Nanobody replacements against UPF0435 protein BH2488

Target, UPF0435 protein BH2488: MNLNEESRENVVFMIEEIKKKLQVVNGSVLNPDSVDMSRYEDLRDIYDMIKKKNNFSVSEMDAIAVELGRLRK

Starting nanobody binder, numbered sequentially along its chain: QVQLQESGGGLVQPGGSLRLSCAASGFPVSDYTMSWVRQAPGKGLEVVSDITALTIKTYYADSVRGRFTISRDNAKNTLYLQMNSLKPEDTAVYYCAKITQDFPGNRQMYRGPGTQVTVSS

Folding the sequences together gives this model.
Amino acid sequence: MNLNEESRENVVFMIEEIKKKLQVVNGSVLNPDSVDMSRYEDLRDIYDMIKKKNNFSVSEMDAIAVELGRLRK
Amino acid sequence: QVQLQESGGGLVQPGGSLRLSCAASGFPVSDYTMSWVRQAPGKGLEVVSDITALTIKTYYADSVRGRFTISRDNAKNTLYLQMNSLKPEDTAVYYCAKITQDFPGNRQMYRGPGTQVTVSS
């Protein structure tokens, strides 16, 4: 998977990896279809940061939710 | 316990500058997305600028892009808004806000009492 290529398929991949990493069981992290493609780089930055971490505090989970919400059309 | 206090507003001529400050207590400003929002007379709230917690990115409304700069000083636990090239349409009460959101996407805003900015000849 080459995430340097901006595509809806890569958006789906990153969101699913974020969902897995955060262990979100109830509800959606972010609907991939609602992501504004002009904000692909912002999604990539969030994805890259959360891949580096093994644990997330309450405030970090909150911050991730806020920043993902900004990516909606 | 959570407290936000804005300051630095006032009366300024068109083309002038102001720097707003927001002293925060009860939480570290570095841990949350922080925003400046404003309410012009008879209008709803407009998000002017954000600075994010994780990616540390800044965002601006089209109406202020290039004129306003958001920043924060984590050591002083303070958020700033530098406002240059002020216009009469920037007249508003400016609020500092802490932004939270849960994972069905329910956004919450905690804001201070605000500081008045008036841009007028």

All structures and binding outcomes here are computer predictions, not measurements.

Q: Binder Thr100 grazes target Asp62 and Val66, while binder Gln101 rests against target Ala65 and Val66 and hydrogen-bonds to the Ala65 backbone. What would you expect from Thr100→Arg + Gln101→Ile in CDR3?

A: Expect weaker binding, so the starting design remains the incumbent, the best so far and the basis for the next round. No reliable bound arrangement emerges, and neither replacement can be blamed alone.

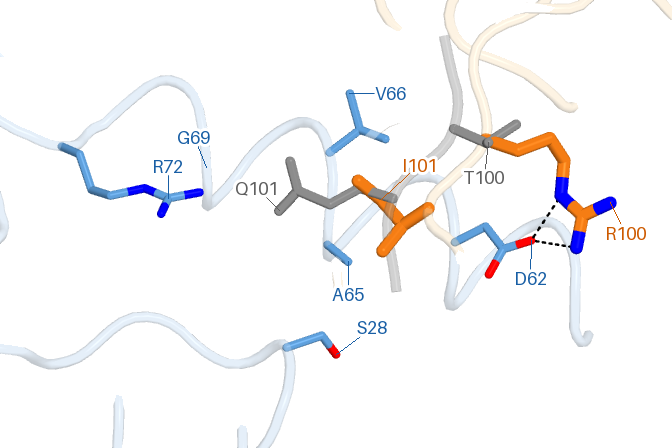
Thr100→Arg + Gln101→Ile, with old side chains gray, new ones orange, and target residues including Asp62, Ala65 and Val66 blue. Throughout, dashed lines are the polar contacts of just the one model drawn; some don't hold up in repeat predictions, and the text doesn't count them.

Q: Binder Tyr32 brushes target Ser59 and Asp62, and binder Asp102 brushes target Ala65. After Tyr32→Phe + Asp102→Asn, does the nanobody bind more or less avidly?

A: Apparently neither; predicted binding looks unchanged, and the incumbent stays. Phe32 grazes only Ser59 and Asn102 still grazes Ala65, suggesting that the lost hydroxyl and charge matter little.

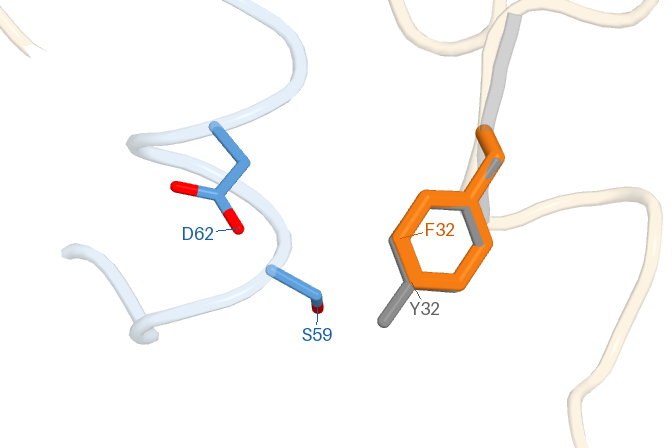
Tyr32→Phe beside target Ser59 and Asp62.

Q: Binder Phe103, in CDR3, nestles against target Leu22, Val29, Met61, Ile64 and Ala65. Could Phe103→Ile cost the binder some grip?

A: No, the modelled grip stays about as before, and the incumbent stands. Ile103 makes no lasting contact, so the contacts do not readily explain this, although binder Arg107 no longer sits near the like-charged target Arg70.

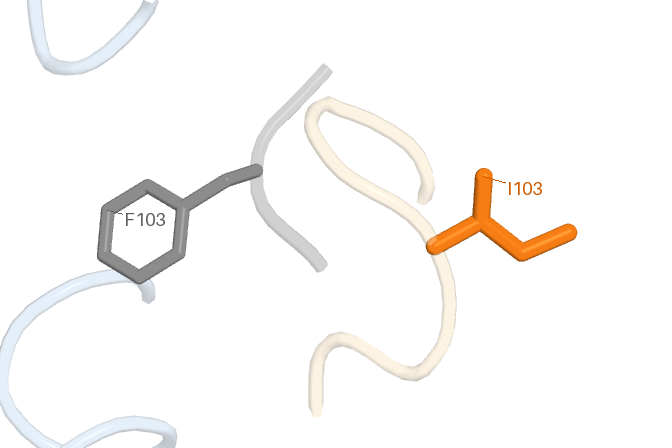
Phe103→Ile, with the old binder laid onto the new pose and no target residue close enough to draw.

Q: Binder Pro104, in CDR3, has no lasting contact with the target. Is Pro104→Arg deleterious to binding?

A: No; it is predicted to be advantageous, and it joins the incumbent. Arg104 makes a backbone hydrogen bond to target Ser28. Binder Phe103 gains packing against target Val24 and backbone-to-backbone bonds with target Ser28 and Val29, while CDR2 gives up contacts with target Ile64 and Asp42. Proline is rigid and lacks an amide hydrogen, so removing it probably lets CDR3 pair with this target loop.

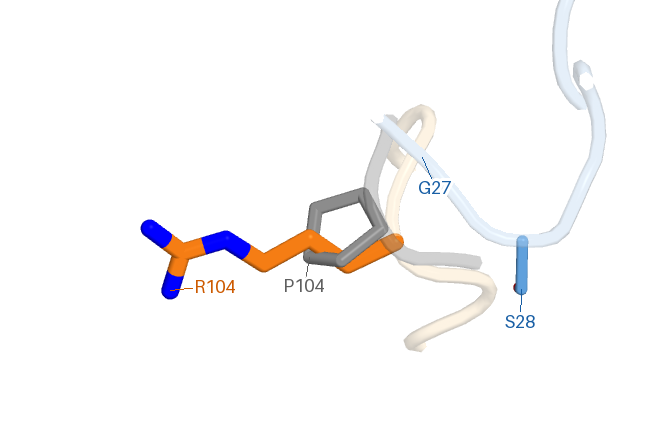
Pro104→Arg beside target Gly27 and Ser28.

Q: Binder Thr52, in CDR2, leans on target Glu67, and binder Thr100 skims target Asp62 and Val66. What would you expect from Thr52→Arg + Thr100→Trp?

A: Expect much weaker binding; the incumbent stays. The complex cannot be placed with confidence. Either large side chain may crowd a site that accommodates threonine.

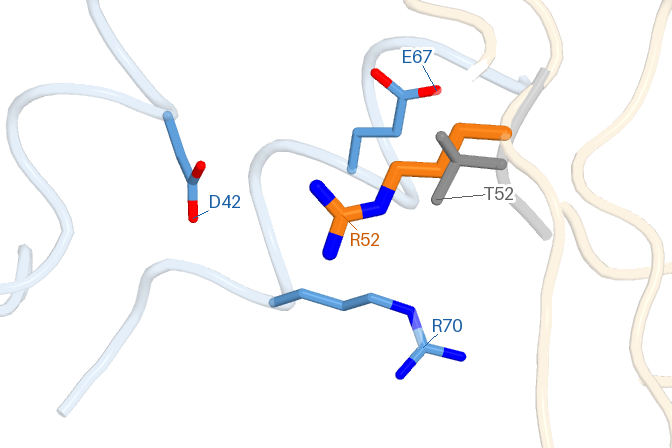
Thr52→Arg with target Asp42, Glu67 and Arg70.

Q: Binder Ser30, in CDR1, has no stable target contact, and binder Arg104 has its backbone bond to target Ser28. After Ser30→Arg + Arg104→Tyr, is binding more or less avid?

A: Neither, by the prediction, so the incumbent holds. Arg30 finds no partner, while Tyr104 keeps the Ser28 bond and lies against target Asn26 and Gly27. This suggests that position 104 contributes mainly through its backbone.

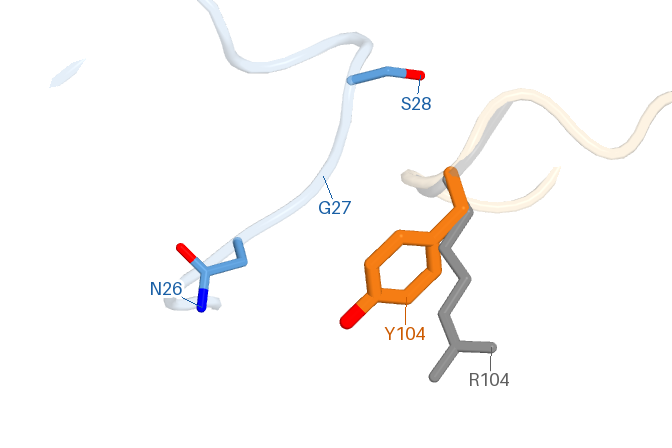
Arg104→Tyr beside target Asn26, Gly27 and Ser28.

Q: Binder Ile56, in CDR2, makes no lasting target contact, while binder Arg104 bonds to target Ser28. Could Ile56→Gly + Arg104→Tyr cost some grip?

A: Yes, the computed grip loosens greatly, and both are dropped. Tyr104 repeats its earlier contacts and Gly56 makes none. Binder Thr52 gains a hydrogen bond to target Glu67, but binder Ile99 and Gln101 lose packing on target Val66 and Ala65, respectively. Since Tyr104 is tolerated in the previous round, suspicion falls on losing Ile56, which may support the shape of CDR2.

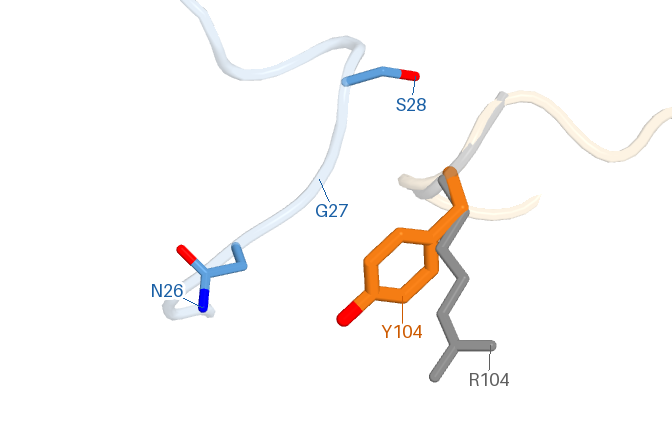
Arg104→Tyr with target Asn26, Gly27 and Ser28.

Q: Binder Phe103 now contacts target Leu22, Val24, Val29, Leu30, Met61, Ile64 and Ala65, alongside its backbone bonds; binder Arg107 has no steady partner. Is Phe103→Thr + Arg107→Trp deleterious?

A: Yes, it is predicted to be strongly deleterious, and the incumbent remains. No dependable complex emerges. Small, polar threonine may suit this hydrophobic patch less than phenylalanine or isoleucine does, but the tryptophan could also be responsible.

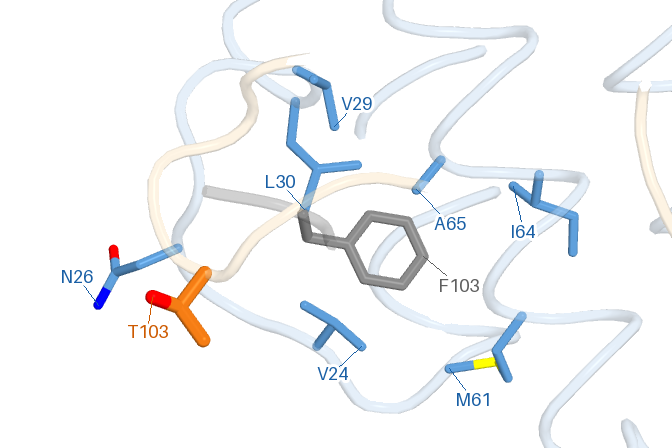
Phe103→Thr, laid onto the earlier design's pose, with target residues including Val24, Val29, Met61 and Ile64.

Q: Binder Ser30 has no stable contact with the target. What would you expect from Ser30→Arg alone?

A: Expect roughly unchanged binding, with the incumbent retained. Arg30 also lacks a partner, so its charge probably has little to act on.

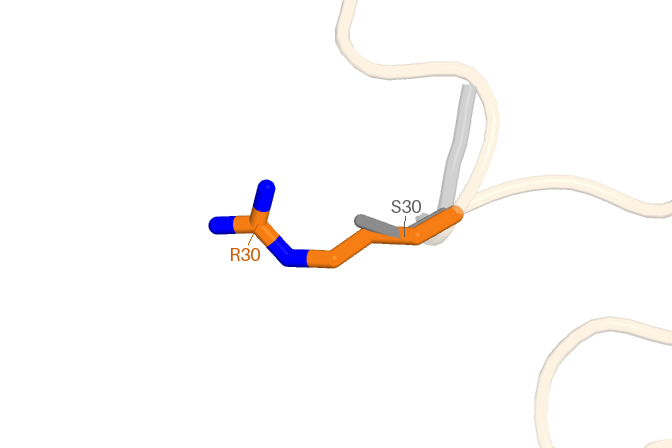
Ser30→Arg, with no target residue close enough to draw.

Q: Binder Thr55, in CDR2, sits against target Asp45 and Ile46 and hydrogen-bonds to target Glu67 through both backbone and side chain. After Thr55→Asn, does the nanobody bind more or less avidly?

A: Less avidly, the prediction suggests, so Thr55 stays. Asn55 only grazes Glu67. Binder Ala53 and Leu54 also lose their backbone bonds to that glutamate, though binder Thr52 gains a hydrogen bond to it. Threonine's compact pairing of hydroxyl and methyl probably seats the loop around the carboxylate.

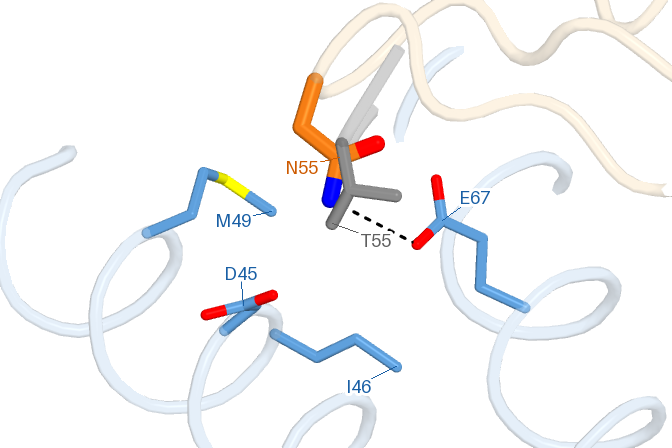
Thr55→Asn with target Asp45, Ile46, Met49 and Glu67.

Q: Binder Thr100 skims target Asp62 and Val66, and binder Gln101 holds target Ala65 and Val66. Could Thr100→Arg + Gln101→Tyr cost some grip?

A: Yes, the predicted grip loosens sharply, and the incumbent stands. No trustworthy pose results. As in the first round, bulk at 100 or loss of the glutamine's hydrogen bond could be the cause.

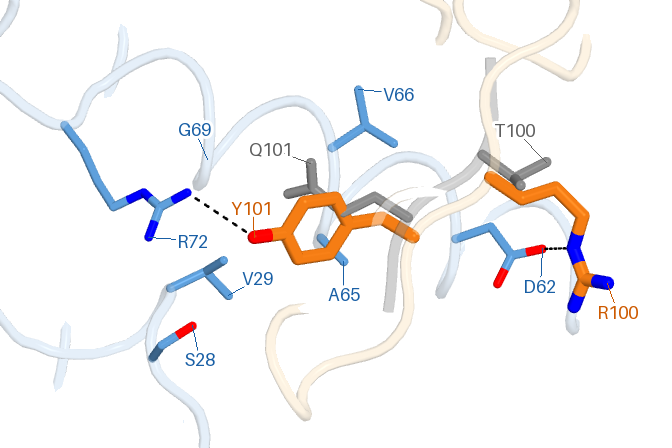
Thr100→Arg + Gln101→Tyr with target residues including Asp62, Ala65 and Val66.

Q: Binder Asp50, in CDR2, forms a salt bridge with target Arg70. Is Asp50→Asn deleterious?

A: Yes, it is computed to be deleterious, so Asp50 stays. Asn50 merely brushes Arg70. The two side chains are similar in size, which points to the negative charge as the useful feature.

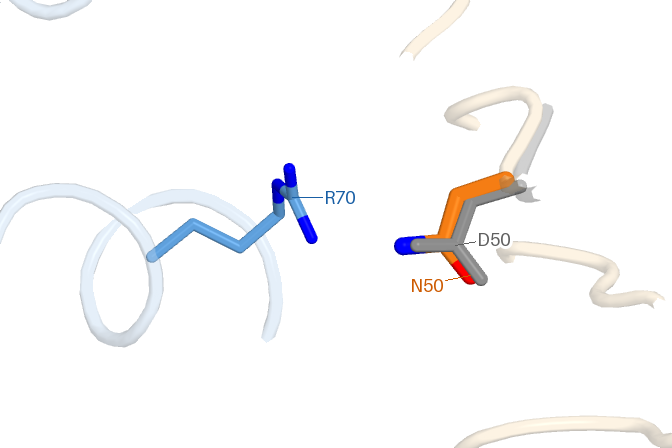
Asp50→Asn beside target Arg70.

Q: Binder Ile56 lacks a steady target partner, and binder Thr100 lightly touches target Asp62 and Val66. What would you expect from Ile56→Asn + Thr100→Val?

A: Expect far weaker binding; neither is kept. Val100 rests against Asp62 and Asn56 makes no lasting contact. Ile56 may again be missed as a loop support, or nonpolar valine may suit the aspartate poorly; the contacts do not settle it.

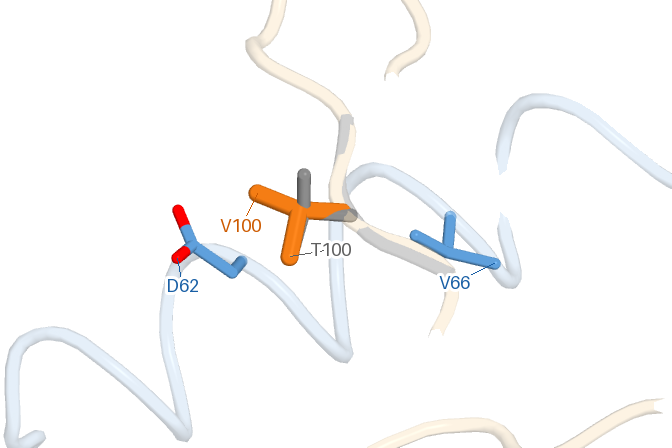
Thr100→Val beside target Asp62 and Val66.

Q: Binder Asp31, in CDR1, grazes target Ser59 and Ala63, while binder Thr58, in CDR2, has no stable contact. After Asp31→Lys + Thr58→Ala, is binding more or less avid?

A: Apparently neither; modelled binding is about the same, and the incumbent holds. Lys31 grazes the same residues and Ala58 finds no partner, so both positions seem peripheral.

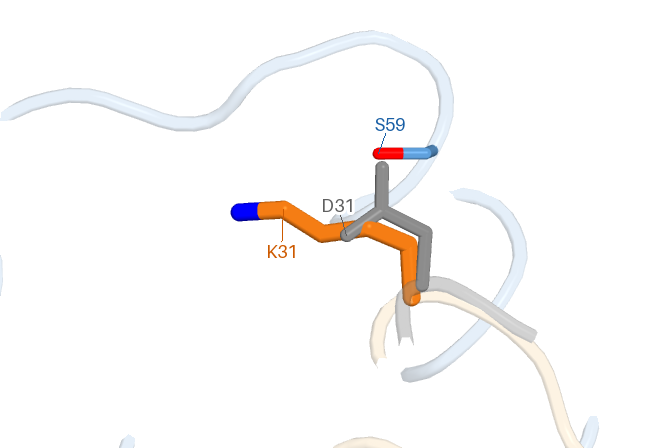
Asp31→Lys beside target Ser59.

Q: Binder Thr55 engages target Asp45, Ile46 and Glu67, and binder Tyr59 lies against target Arg70. Could Thr55→Tyr + Tyr59→Trp cost some grip?

A: Yes, the predicted grip is far looser, and both are discarded. No convincing bound pose appears. A ring at 55 may disrupt the bonding around Glu67, though Trp59 cannot be ruled out.

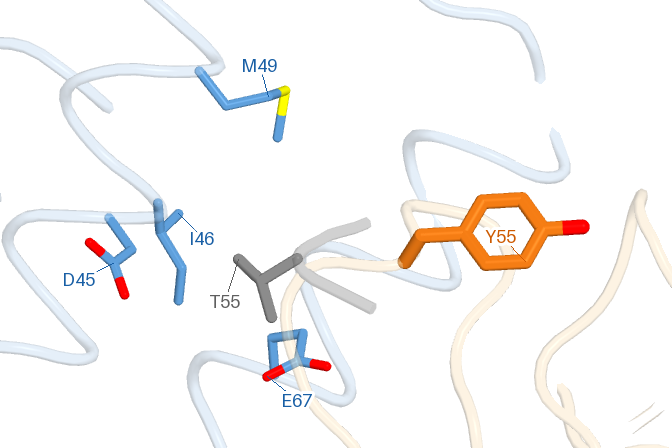
Thr55→Tyr with target Asp45, Ile46, Met49 and Glu67.

Q: Binder Pro28, in CDR1, has no lasting target contact. Binder Leu54, in CDR2, touches target Ile46 and Met49 and makes a backbone bond to target Glu67. Is Pro28→Thr + Leu54→Phe deleterious?

A: No; it is predicted to be highly advantageous, and both join the incumbent. Phe54 keeps leucine's contacts and adds target Ile50, Lys53, Ala63 and Ile64. Binder Thr52 and Tyr59 gain hydrogen bonds to target Glu67 and Asp42, respectively, and binder Thr55 reaches target Met49. The larger ring plausibly fills this mostly hydrophobic helical surface better. Thr28 makes no contact, but the two replacements are not tested separately.

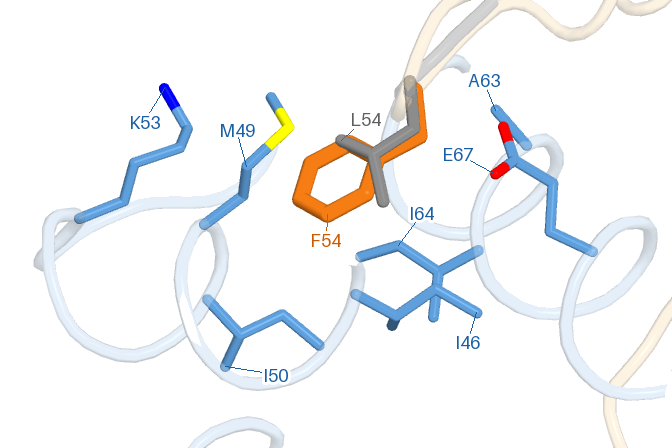
Leu54→Phe among target Ile46, Met49, Ile50, Lys53, Ala63, Ile64 and Glu67.

Q: Binder Gln101 still rests on target Ala65 and Val66 and bonds to the Ala65 backbone. What would you expect from Gln101→His?

A: Expect weaker binding, so Gln101 stays. His101 keeps only the Ala65 packing, and binder Phe103 and Arg104 lose backbone bonds to target Val29 and Ser28, respectively. Glutamine's flexible amide probably anchors CDR3 in a way the ring cannot.

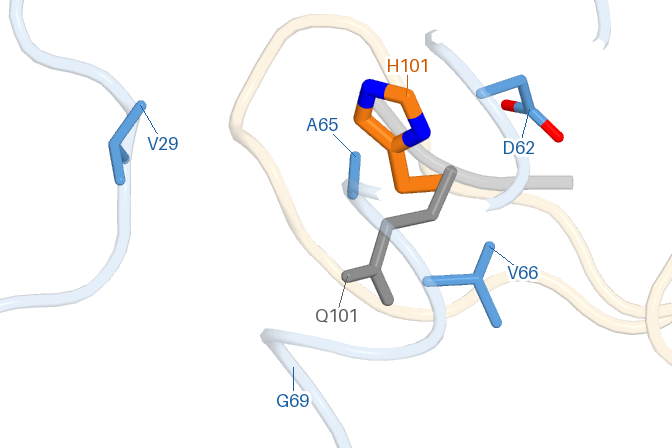
Gln101→His with target residues including Val29, Ala65 and Val66.

The best design carries Pro28→Thr + Leu54→Phe + Pro104→Arg. It is predicted to bind far better than the start, with a confidently modelled interface.

Final sequence: QVQLQESGGGLVQPGGSLRLSCAASGFTVSDYTMSWVRQAPGKGLEVVSDITAFTIKTYYADSVRGRFTISRDNAKNTLYLQMNSLKPEDTAVYYCAKITQDFRGNRQMYRGPGTQVTVSS

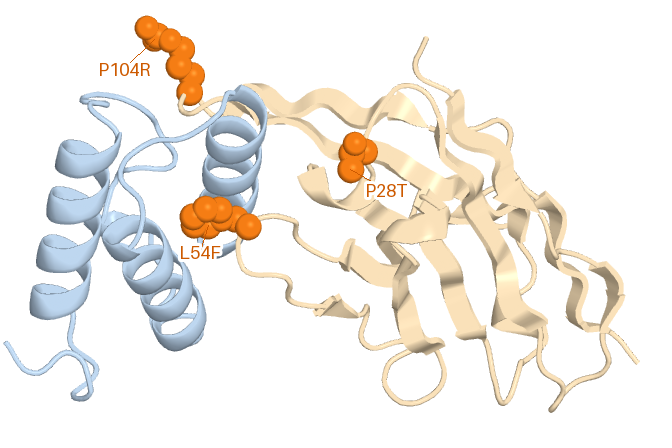
The final complex, with the target pale blue, the binder pale orange and side chains that differ from the start as orange spheres.

In the binder's CDR2, the predictions favor a negative charge at 50 for target Arg70, threonine at 55 for target Glu67 and, probably, an aromatic ring at 54 for the patch around target Ile46 and Ile64. Binder Thr52, Lys57 and Tyr59 add polar contacts with the target's acidic residues, though none is tested alone. In CDR3, they favor glutamine at 101 and a residue such as arginine or tyrosine at 104, whose backbone can bond to target Ser28. Binder Phe103 covers a broad hydrophobic patch, although isoleucine is tolerated there in the starting design.

The predictions argue against neutralizing binder Asp50 or replacing Thr55 or Gln101. With less certainty, because the evidence comes from paired replacements, they also discourage bulk at binder position 52, a small polar residue at 103, and changes to Ile56 or Thr100, however little these last two touch the target.